Interviewer: The target is a DUF930 domain-containing protein: MMKLDLGARVEQRCNRRAMGLVGREHRGFHPDELVAYAYGDPRSSGAVVDASGAAVRSGNAWYHLAYSCQTSADGLKIERFKYSLGGAIPKGDWAEHYLVAP

The starting nanobody, numbered sequentially along its chain, is: QVQLQESGGGLVQAGGSLRLSCTTSGFTSSISIVSWFRQAPGEEREFVGAIQLLFGITYYADSVKGRFTISRDNAKNTFYLQMNSLKTEDTAVYYCAARLKNYDGGKPIAYWGQGTQVTVSS

Computed backbone of the complex, before any changes:
């Protein structure tokens, strides 16, 4: 049986939750991509991920995003989540921050 | 200091495949992200894809998604760009690049390789 890295499982689940919450809580947002490491490495400790330098894509633009996420010990359930959605990222900055044009 | 060296470029027919390598040396434990860019003559450098070393999470430009794959060797000092279903518009010089750990808002890319030419003929 192939063993998945707990940190990767936690970050990927947290990223999906972040996009879902942004879309649900911000009128007109329909997130379709998230790069957790655009503006900094996420900090990870067990089942906790803090991504202060994330970016989320919606429509024709990328937006700054910070989130803090905690899962169950096995990484399968979100137990705590909070985020802050920031402003649009200038298009000139996208390529070097790994942000794909829509 | 970190050094990056690309290899594996060459001439290939459209529809073919090619694998590029990026060998890292120096303070390689300081690297957090390895990425690939390309630049055709007279054009701006274009993002191709990236791999976050912490968890191996990859991200790709839409123009190459599904055709290109980034991976890392078992010794963890060489990164690959597997390019399948190549098109003439993939012709470019390909560069690997590195961002260091604890990036704090300066230049995102700290080190660049020298580049390797990929030419896709019709």
């Amino acid at each position: 049986m192939m063993k998945l890295d707990l940190g990767a499982r936690v970050e990927q689940r947290c990223n999906r939750r972040a996009m879902g919450l942004v879309g649900r809580e911000h009128r007109g947002f329909h997130p379709d991509e998230l790069v957790a490491y655009a503006y900094g490495d996420p900090r990870s400790s067990g089942a906790v991920v803090d991504a202060s330098g994330a970016a989320v894509r919606s429509g024709n633009a990328w937006y700054h995003l910070a989130y803090s996420c905690q899962t169950s010990a096995d990484g399968l359930k979100i137990e705590r989540f909070k985020y802050s959605l920031g402003g649009a990222i200038p298009k000139g900055d996208w390529a070097e921050h790994y942000l794909v044009a829509p | 200091q970190v050094q990056l060296q690309e290899s594996g470029g060459g001439l290939v027919q459209a529809g073919g495949s090619l694998r590029l390598s990026c060998t890292t040396s120096g303070f390689t434990s300081s690297i957090s992200i390895v990425s690939w860019f390309r630049q055709a003559p007279g054009e701006e450098r274009e993002f191709v894809g990236a791999i976050q070393l912490l968890f191996g999470i990859t991200y790709y430009a839409d123009s190459v998604k599904g055709r290109f794959t980034i991976s890392r060797d078992n010794a963890k000092n060489t990164f690959y760009l597997q390019m399948n279903s190549l098109k003439t518009e993939d012709t470019a010089v390909y560069y690997c690049a590195a961002r260091l750990k604890n990036y704090d808002g300066g230049k995102p890319i700290a080190y660049w390789g020298q580049g390797t030419q990929v030419t896709v003929s019709s």

All structures and binding outcomes here are computed predictions, not experimental findings.

The first candidate changes the binder's isoleucine 33 to valine and alanine 110 to phenylalanine. What is the verdict: tighter, looser or the same?

Designer: Much tighter, by prediction, and both substitutions carry forward. In CDR1, Val33 rests against target Tyr37 and Tyr98, as isoleucine does. In CDR3, Phe110 reaches target Glu96, where alanine has no steady contact. Binder Asn102 and Tyr103 also engage target Asp41, though Tyr103 leaves target Tyr39 and His97, and binder Lys65 loses its salt bridge. Neither substitution can be credited alone.

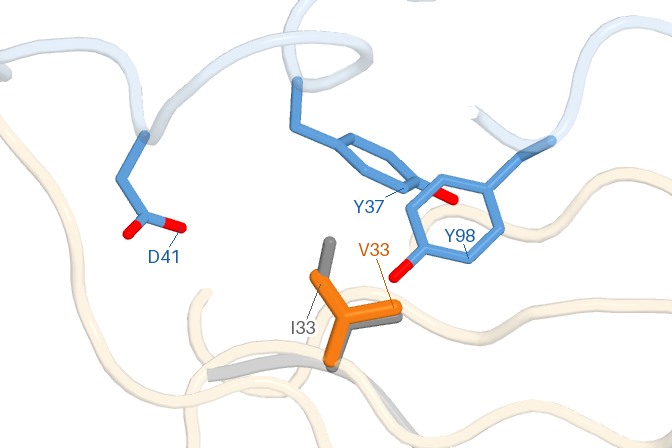
Isoleucine 33 to valine, with the old side chain gray, the new one orange, and target Tyr37, Asp41 and Tyr98 blue. The close-ups each come from a single predicted structure, whose polar contacts are dashed; the description keeps to bonds found in a majority of the models.

Interviewer: If asparagine 102 changes to histidine in CDR3, is the binder stronger or weaker?

Designer: Predicted weaker, so asparagine stays. Its backbone hydrogen-bonds to target Asp41, whereas histidine makes no lasting contact. Binder Ser32 and Tyr103 lose Asp41 too, suggesting that asparagine supports a loop shape that fits there.

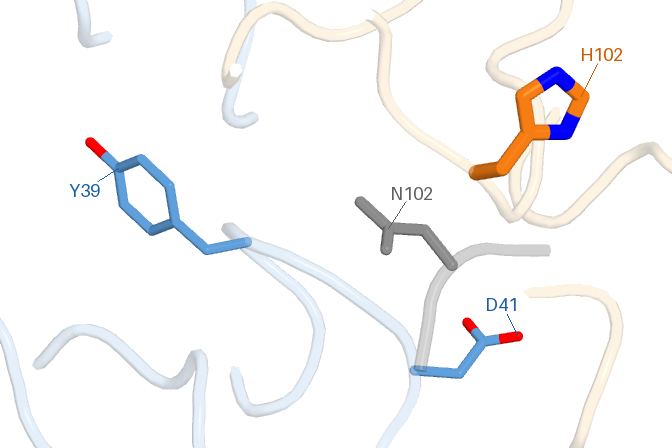
Asparagine 102 to histidine, near target Tyr39 and Asp41.

Interviewer: Weaker or stronger with proline 108 to leucine, also in CDR3?

Designer: Stronger in the model, making this the best design so far. Proline only grazes target Glu96, while leucine lies against target Tyr39, plausibly because its longer hydrophobic side chain can reach the ring. Binder Ile57 also gains contact with target Gln12, and binder Tyr103 a backbone hydrogen bond to target Arg43.

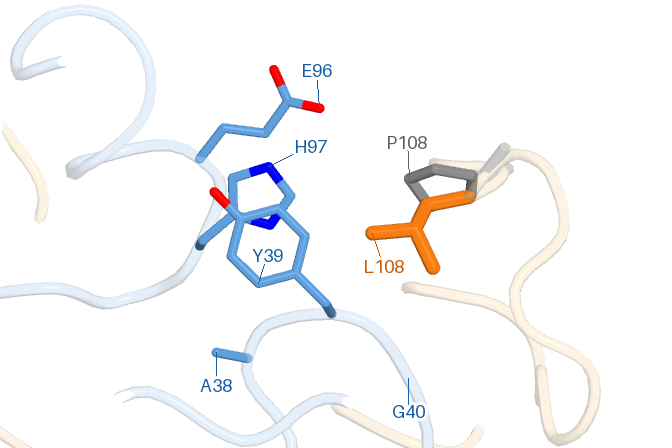
Proline 108 to leucine, near target Tyr39, Glu96 and His97.

Interviewer: True or false: against the best design so far, leucine 54 to aspartate in CDR2 favors binding.

Designer: False; it is predicted to disfavor binding and is dropped. Leucine brushes target Leu4 and Ser44, but aspartate finds no steady partner, and binder Phe55 and Ile57 lose contact with target Glu11 and Gln12, respectively. A negative charge may be unwelcome near Glu11.

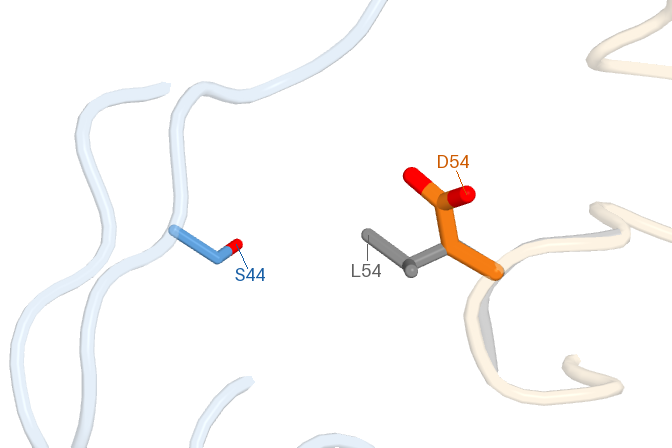
Leucine 54 to aspartate, beside target Ser44.

Interviewer: Valine 33 to leucine in CDR1: good or bad idea for binding?

Designer: Bad; predicted binding drops sharply, so valine stays. Leucine still meets target Tyr37 and Tyr98, but hydrogen bonds from binder Ile57 to target Tyr37 and from binder Tyr59 to target Leu34 disappear. Its different shape may push CDR2 out of position.

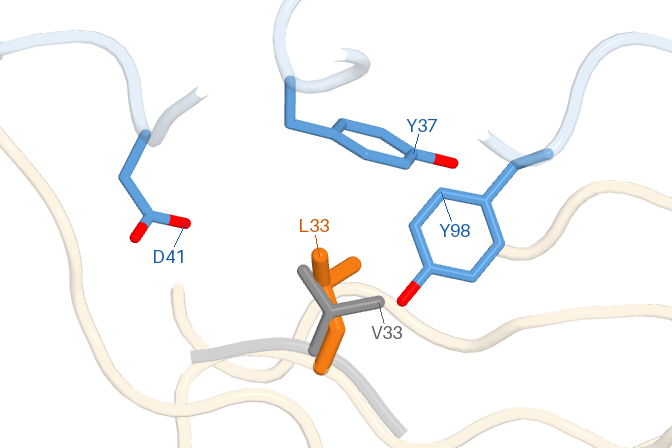
Valine 33 to leucine, with target Tyr37, Asp41 and Tyr98.

Interviewer: Categorise tyrosine 59 to tryptophan in CDR2 with arginine 99 to tyrosine in CDR3: affinity-enhancing, reducing or neutral?

Designer: Strongly affinity-reducing, as computed, and neither is kept. Binder Tyr59 lies along target Glu33, Leu34, Val35 and Tyr37. Binder Arg99 forms a salt bridge with target Asp41 and hydrogen-bonds to the backbone of target Tyr37 and Ala38. With both replaced, the binder cannot be placed reliably, and the blame cannot be divided.

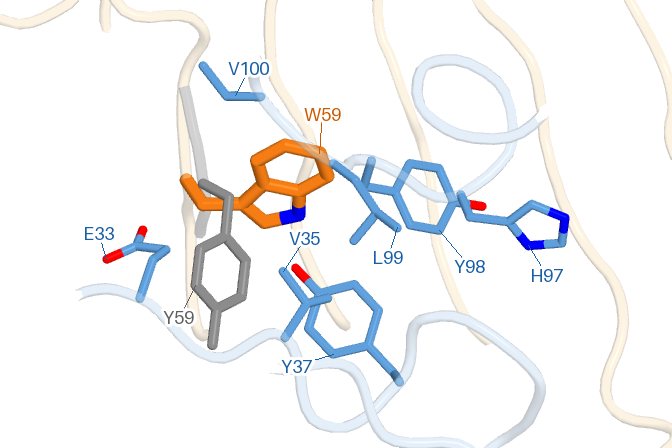
Tyrosine 59 to tryptophan, overlaid on the earlier design's pose, with target Glu33, Val35 and Tyr37.

Interviewer: Your verdict on isoleucine 57 to arginine in CDR2: tighter, looser or the same?

Designer: About the same in the prediction, so isoleucine remains. Arginine trades packing against target Glu11, Gln12 and Tyr37 for a salt bridge with Glu11, keeping the backbone hydrogen bond to Tyr37. The charge pairing seems to offset the lost packing.

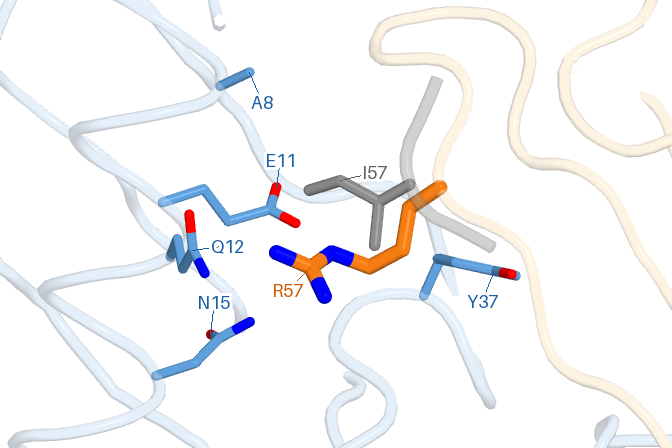
Isoleucine 57 to arginine, with target Glu11, Gln12 and Tyr37.

Interviewer: With arginine 99 to asparagine in CDR3, would you call the binder stronger or weaker?

Designer: Predicted far weaker, so arginine stays. No dependable bound arrangement emerges. Asparagine is uncharged, so it cannot form the salt bridge with target Asp41, and it is probably too short to reach the backbone of target Tyr37 and Ala38. This single substitution points to Arg99 as an anchor.

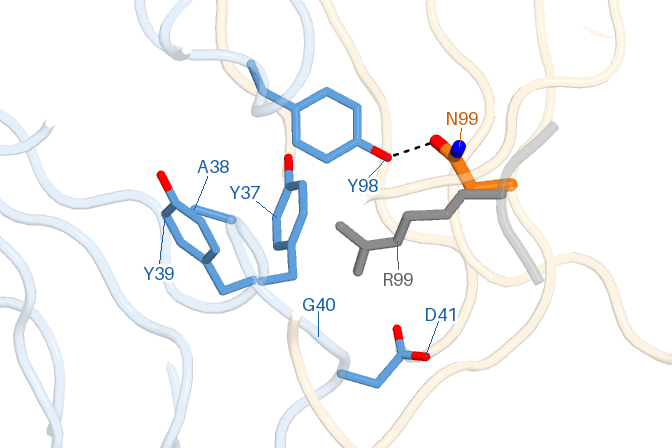
Arginine 99 to asparagine, with target Tyr37, Ala38 and Asp41.

Interviewer: Weaker or stronger: the candidate with leucine 108 to isoleucine in CDR3?

Designer: Weaker, as modelled, and leucine is retained. Isoleucine still touches target Tyr39, and binder Phe110 picks up target Tyr98, while binder Ile57 loses target Gln12. Those contacts do not clearly explain the drop; branching closer to the backbone may suit the loop less well.

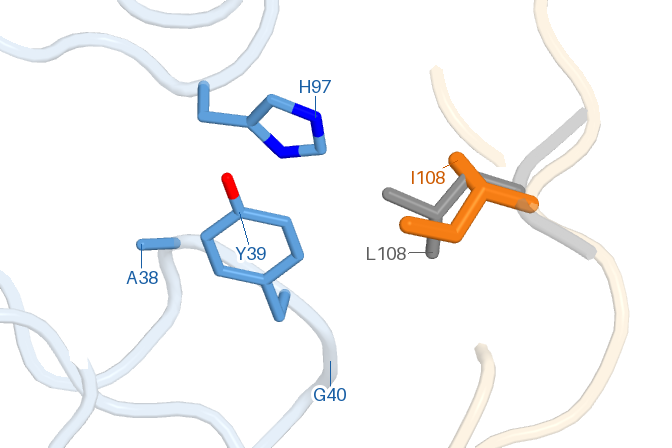
Leucine 108 to isoleucine, near target Tyr39 and His97.

Interviewer: True or false: glutamine 52 to phenylalanine in CDR2, with arginine 99 to valine in CDR3, favors binding.

Designer: False; predicted binding falls steeply, and both are discarded. The binder's position on the target becomes uncertain. Phenylalanine cannot supply glutamine's hydrogen bond to target Glu11, nor valine the arginine's salt bridge to target Asp41. Losing arginine could be enough, so phenylalanine's own effect is unknown.

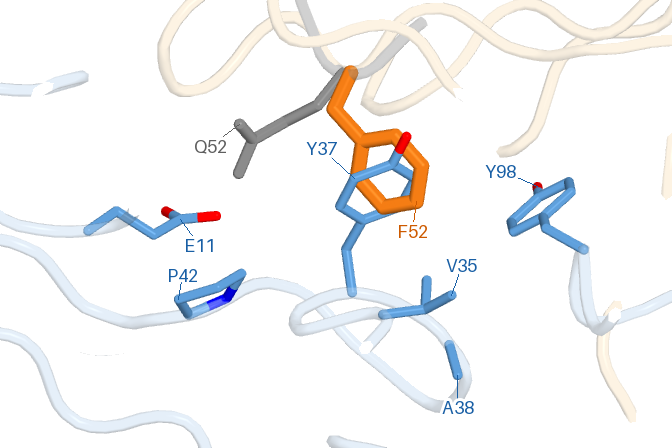
Glutamine 52 to phenylalanine, overlaid on the earlier design's pose, with target Glu11 and Tyr37.

Interviewer: Serine 32 to asparagine in CDR1, plus aspartate 104 to glutamate in CDR3: good or bad idea?

Designer: Bad; computed binding is much poorer, and neither carries forward. Asn32 keeps serine's hydrogen bond to target Asp41 and also presses against it, while Glu104, like aspartate, only skims target Arg43. Farther away, binder Ile57 and Tyr59 lose their hydrogen bonds to target Tyr37 and Leu34. Added bulk at either position may shift how the binder sits.

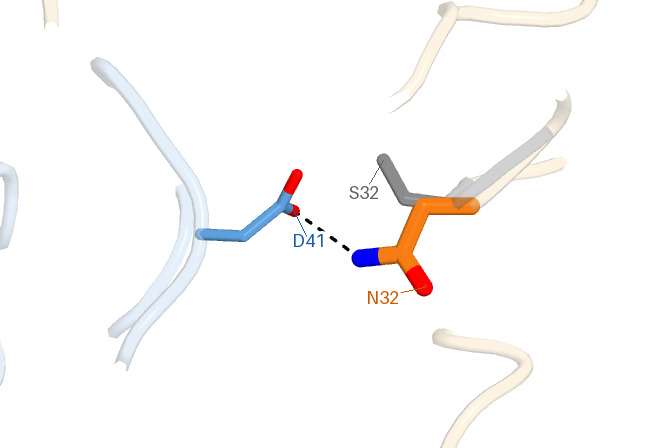
Serine 32 to asparagine, beside target Asp41.

Interviewer: How would you categorise tyrosine 103 to phenylalanine in CDR3: enhancing, reducing or neutral?

Designer: Roughly affinity-neutral, by prediction, so tyrosine stays. Phenylalanine keeps the packing against target Asp41 and Arg43 and the backbone hydrogen bond to Arg43, giving up only target Pro42. The hydroxyl group appears to add little.

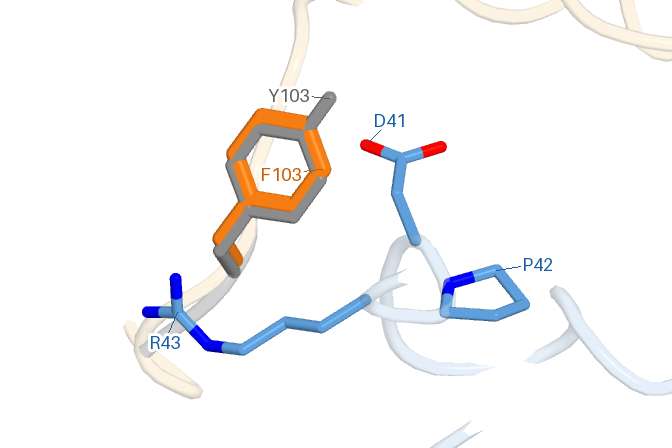
Tyrosine 103 to phenylalanine, with target Asp41, Pro42 and Arg43.

Interviewer: Give a verdict on serine 35 to alanine in CDR1 with leucine 108 to valine in CDR3: tighter, looser or the same?

Designer: Much looser in the model, and both are dropped. Ala35 meets target Tyr98 as serine does. Val108 loses target Tyr39 and scarcely reaches target His97, and binder Tyr103 loses its hydrogen bond to target Arg43. Valine may be too short, though removing serine's hydroxyl could also contribute.

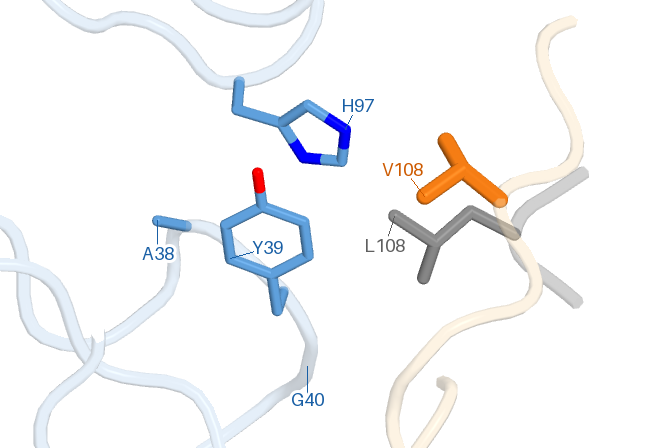
Leucine 108 to valine, near target Tyr39 and His97.

Interviewer: If a candidate combines alanine 50 to leucine in CDR2 with arginine 99 to asparagine in CDR3, is it stronger or weaker?

Designer: Expected to be far weaker, so neither is adopted. Binder Ala50 sits against target Tyr98, where leucine might be crowded, but there is no trustworthy complex to inspect. Asn99, which cannot form the salt bridge with target Asp41, is already very damaging alone. Leucine simply fails to rescue it.

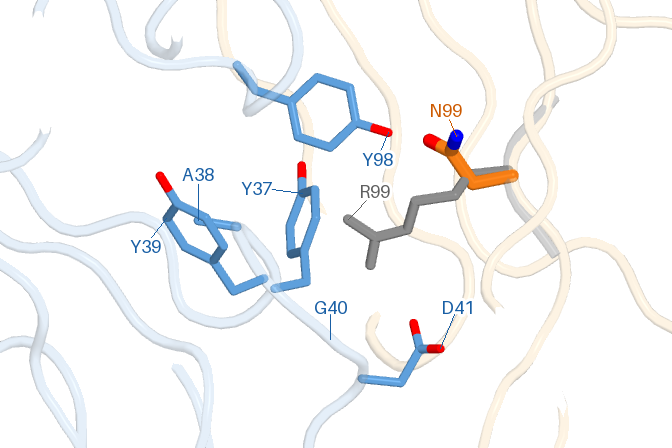
Arginine 99 to asparagine, overlaid on the earlier design's pose, with target Tyr37, Ala38 and Asp41.

Interviewer: Weaker or stronger with isoleucine 57 to histidine in CDR2 and phenylalanine 110 to lysine in CDR3?

Designer: Neither; predicted binding is comparable, and the best design so far stands. Both positions exchange packing for hydrogen bonds, His57 to target Glu11 and Lys110 to the backbone of target Glu96. Position 57 loses its bond to target Tyr37, and binder Tyr59 trades target Leu34 and Tyr37 for Tyr98 and Val100. Polar groups plausibly suit these acidic neighbors, although one substitution could mask the other.

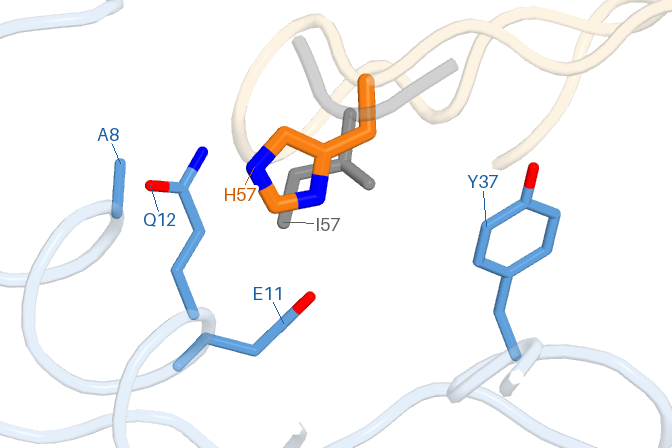
Isoleucine 57 to histidine, with target Glu11, Gln12 and Tyr37.

Interviewer: True or false: leucine 54 to arginine in CDR2, with tyrosine 103 to proline in CDR3, favors binding.

Designer: False; the pair is predicted to disfavor binding heavily and is set aside. Arg54, like leucine, makes only glancing contact. Pro103 loses tyrosine's close fit against target Asp41, Pro42 and Arg43, along with the backbone hydrogen bond to Arg43. Proline lacks both an aromatic ring and a backbone NH, making it a plausible cause, but its effect is not isolated.

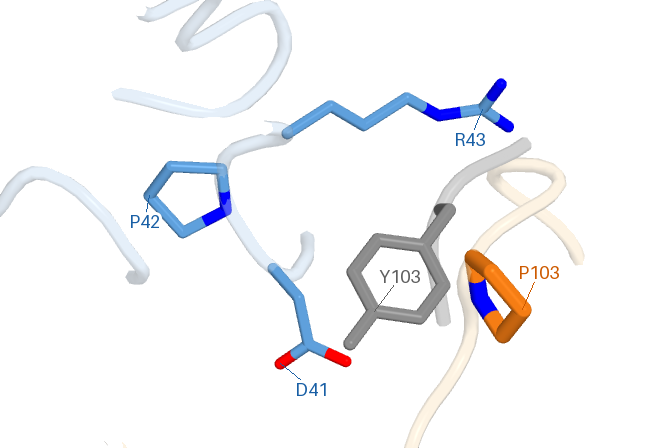
Tyrosine 103 to proline, with target Asp41, Pro42 and Arg43.

Interviewer: Valine 33 to phenylalanine in CDR1 and tyrosine 103 to glutamate in CDR3: good or bad idea?

Designer: Bad; modelled binding drops greatly, and neither is kept. The binder finds no convincing placement. Phenylalanine may overfill valine's space against target Tyr37 and Tyr98, while glutamate would replace a ring with a negative charge beside target Asp41. Either or both could be responsible.

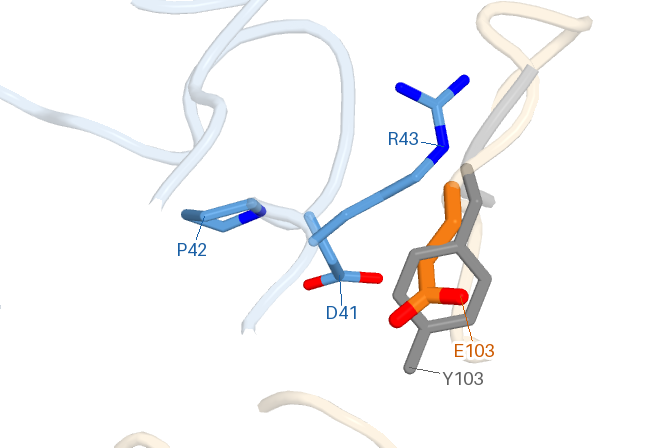
Tyrosine 103 to glutamate, with target Asp41, Pro42 and Arg43.

Interviewer: Which design comes out best overall?

Designer: The one combining isoleucine 33 to valine, proline 108 to leucine and alanine 110 to phenylalanine. It is predicted to bind far better than the starting nanobody, with a confidently modelled interface. Its sequence is: QVQLQESGGGLVQAGGSLRLSCTTSGFTSSISVVSWFRQAPGEEREFVGAIQLLFGITYYADSVKGRFTISRDNAKNTFYLQMNSLKTEDTAVYYCAARLKNYDGGKLIFYWGQGTQVTVSS

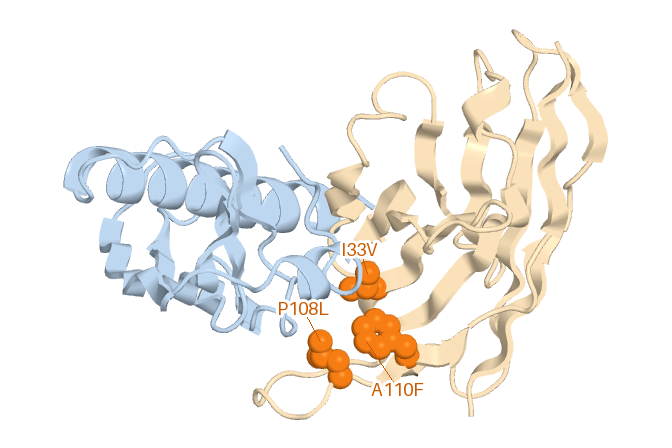
The whole final complex, with the target pale blue, the binder pale orange and the side chains that differ from the start as orange spheres.

Interviewer: What does this target want from a binder?

Designer: The predictions favor a network around target Asp41. Binder Arg99 supplies the positive charge and reaches the nearby target backbone, supported by Ser32, Asn102 and an aromatic ring at 103, either tyrosine or phenylalanine. They also favor a compact valine at binder position 33 against target Tyr37 and Tyr98, and leucine at 108 against target Tyr39.

In CDR2, the best design keeps Gln52 and Phe55 against target Glu11 and Tyr59 along the target strand around Leu34, though none of these is varied alone. Binder position 57 accepts either hydrophobic packing or a polar partner for target Glu11. Position 110 meets target Glu96 with phenylalanine or, alongside His57, with lysine.

The predictions disfavor replacing binder Arg99, and they disfavor leucine at 33, aspartate at 54, histidine at 102 and isoleucine at 108. Paired substitutions also suggest caution about added bulk at 32, 33 or 104, a shorter side chain at 108 and losing the aromatic ring at 103.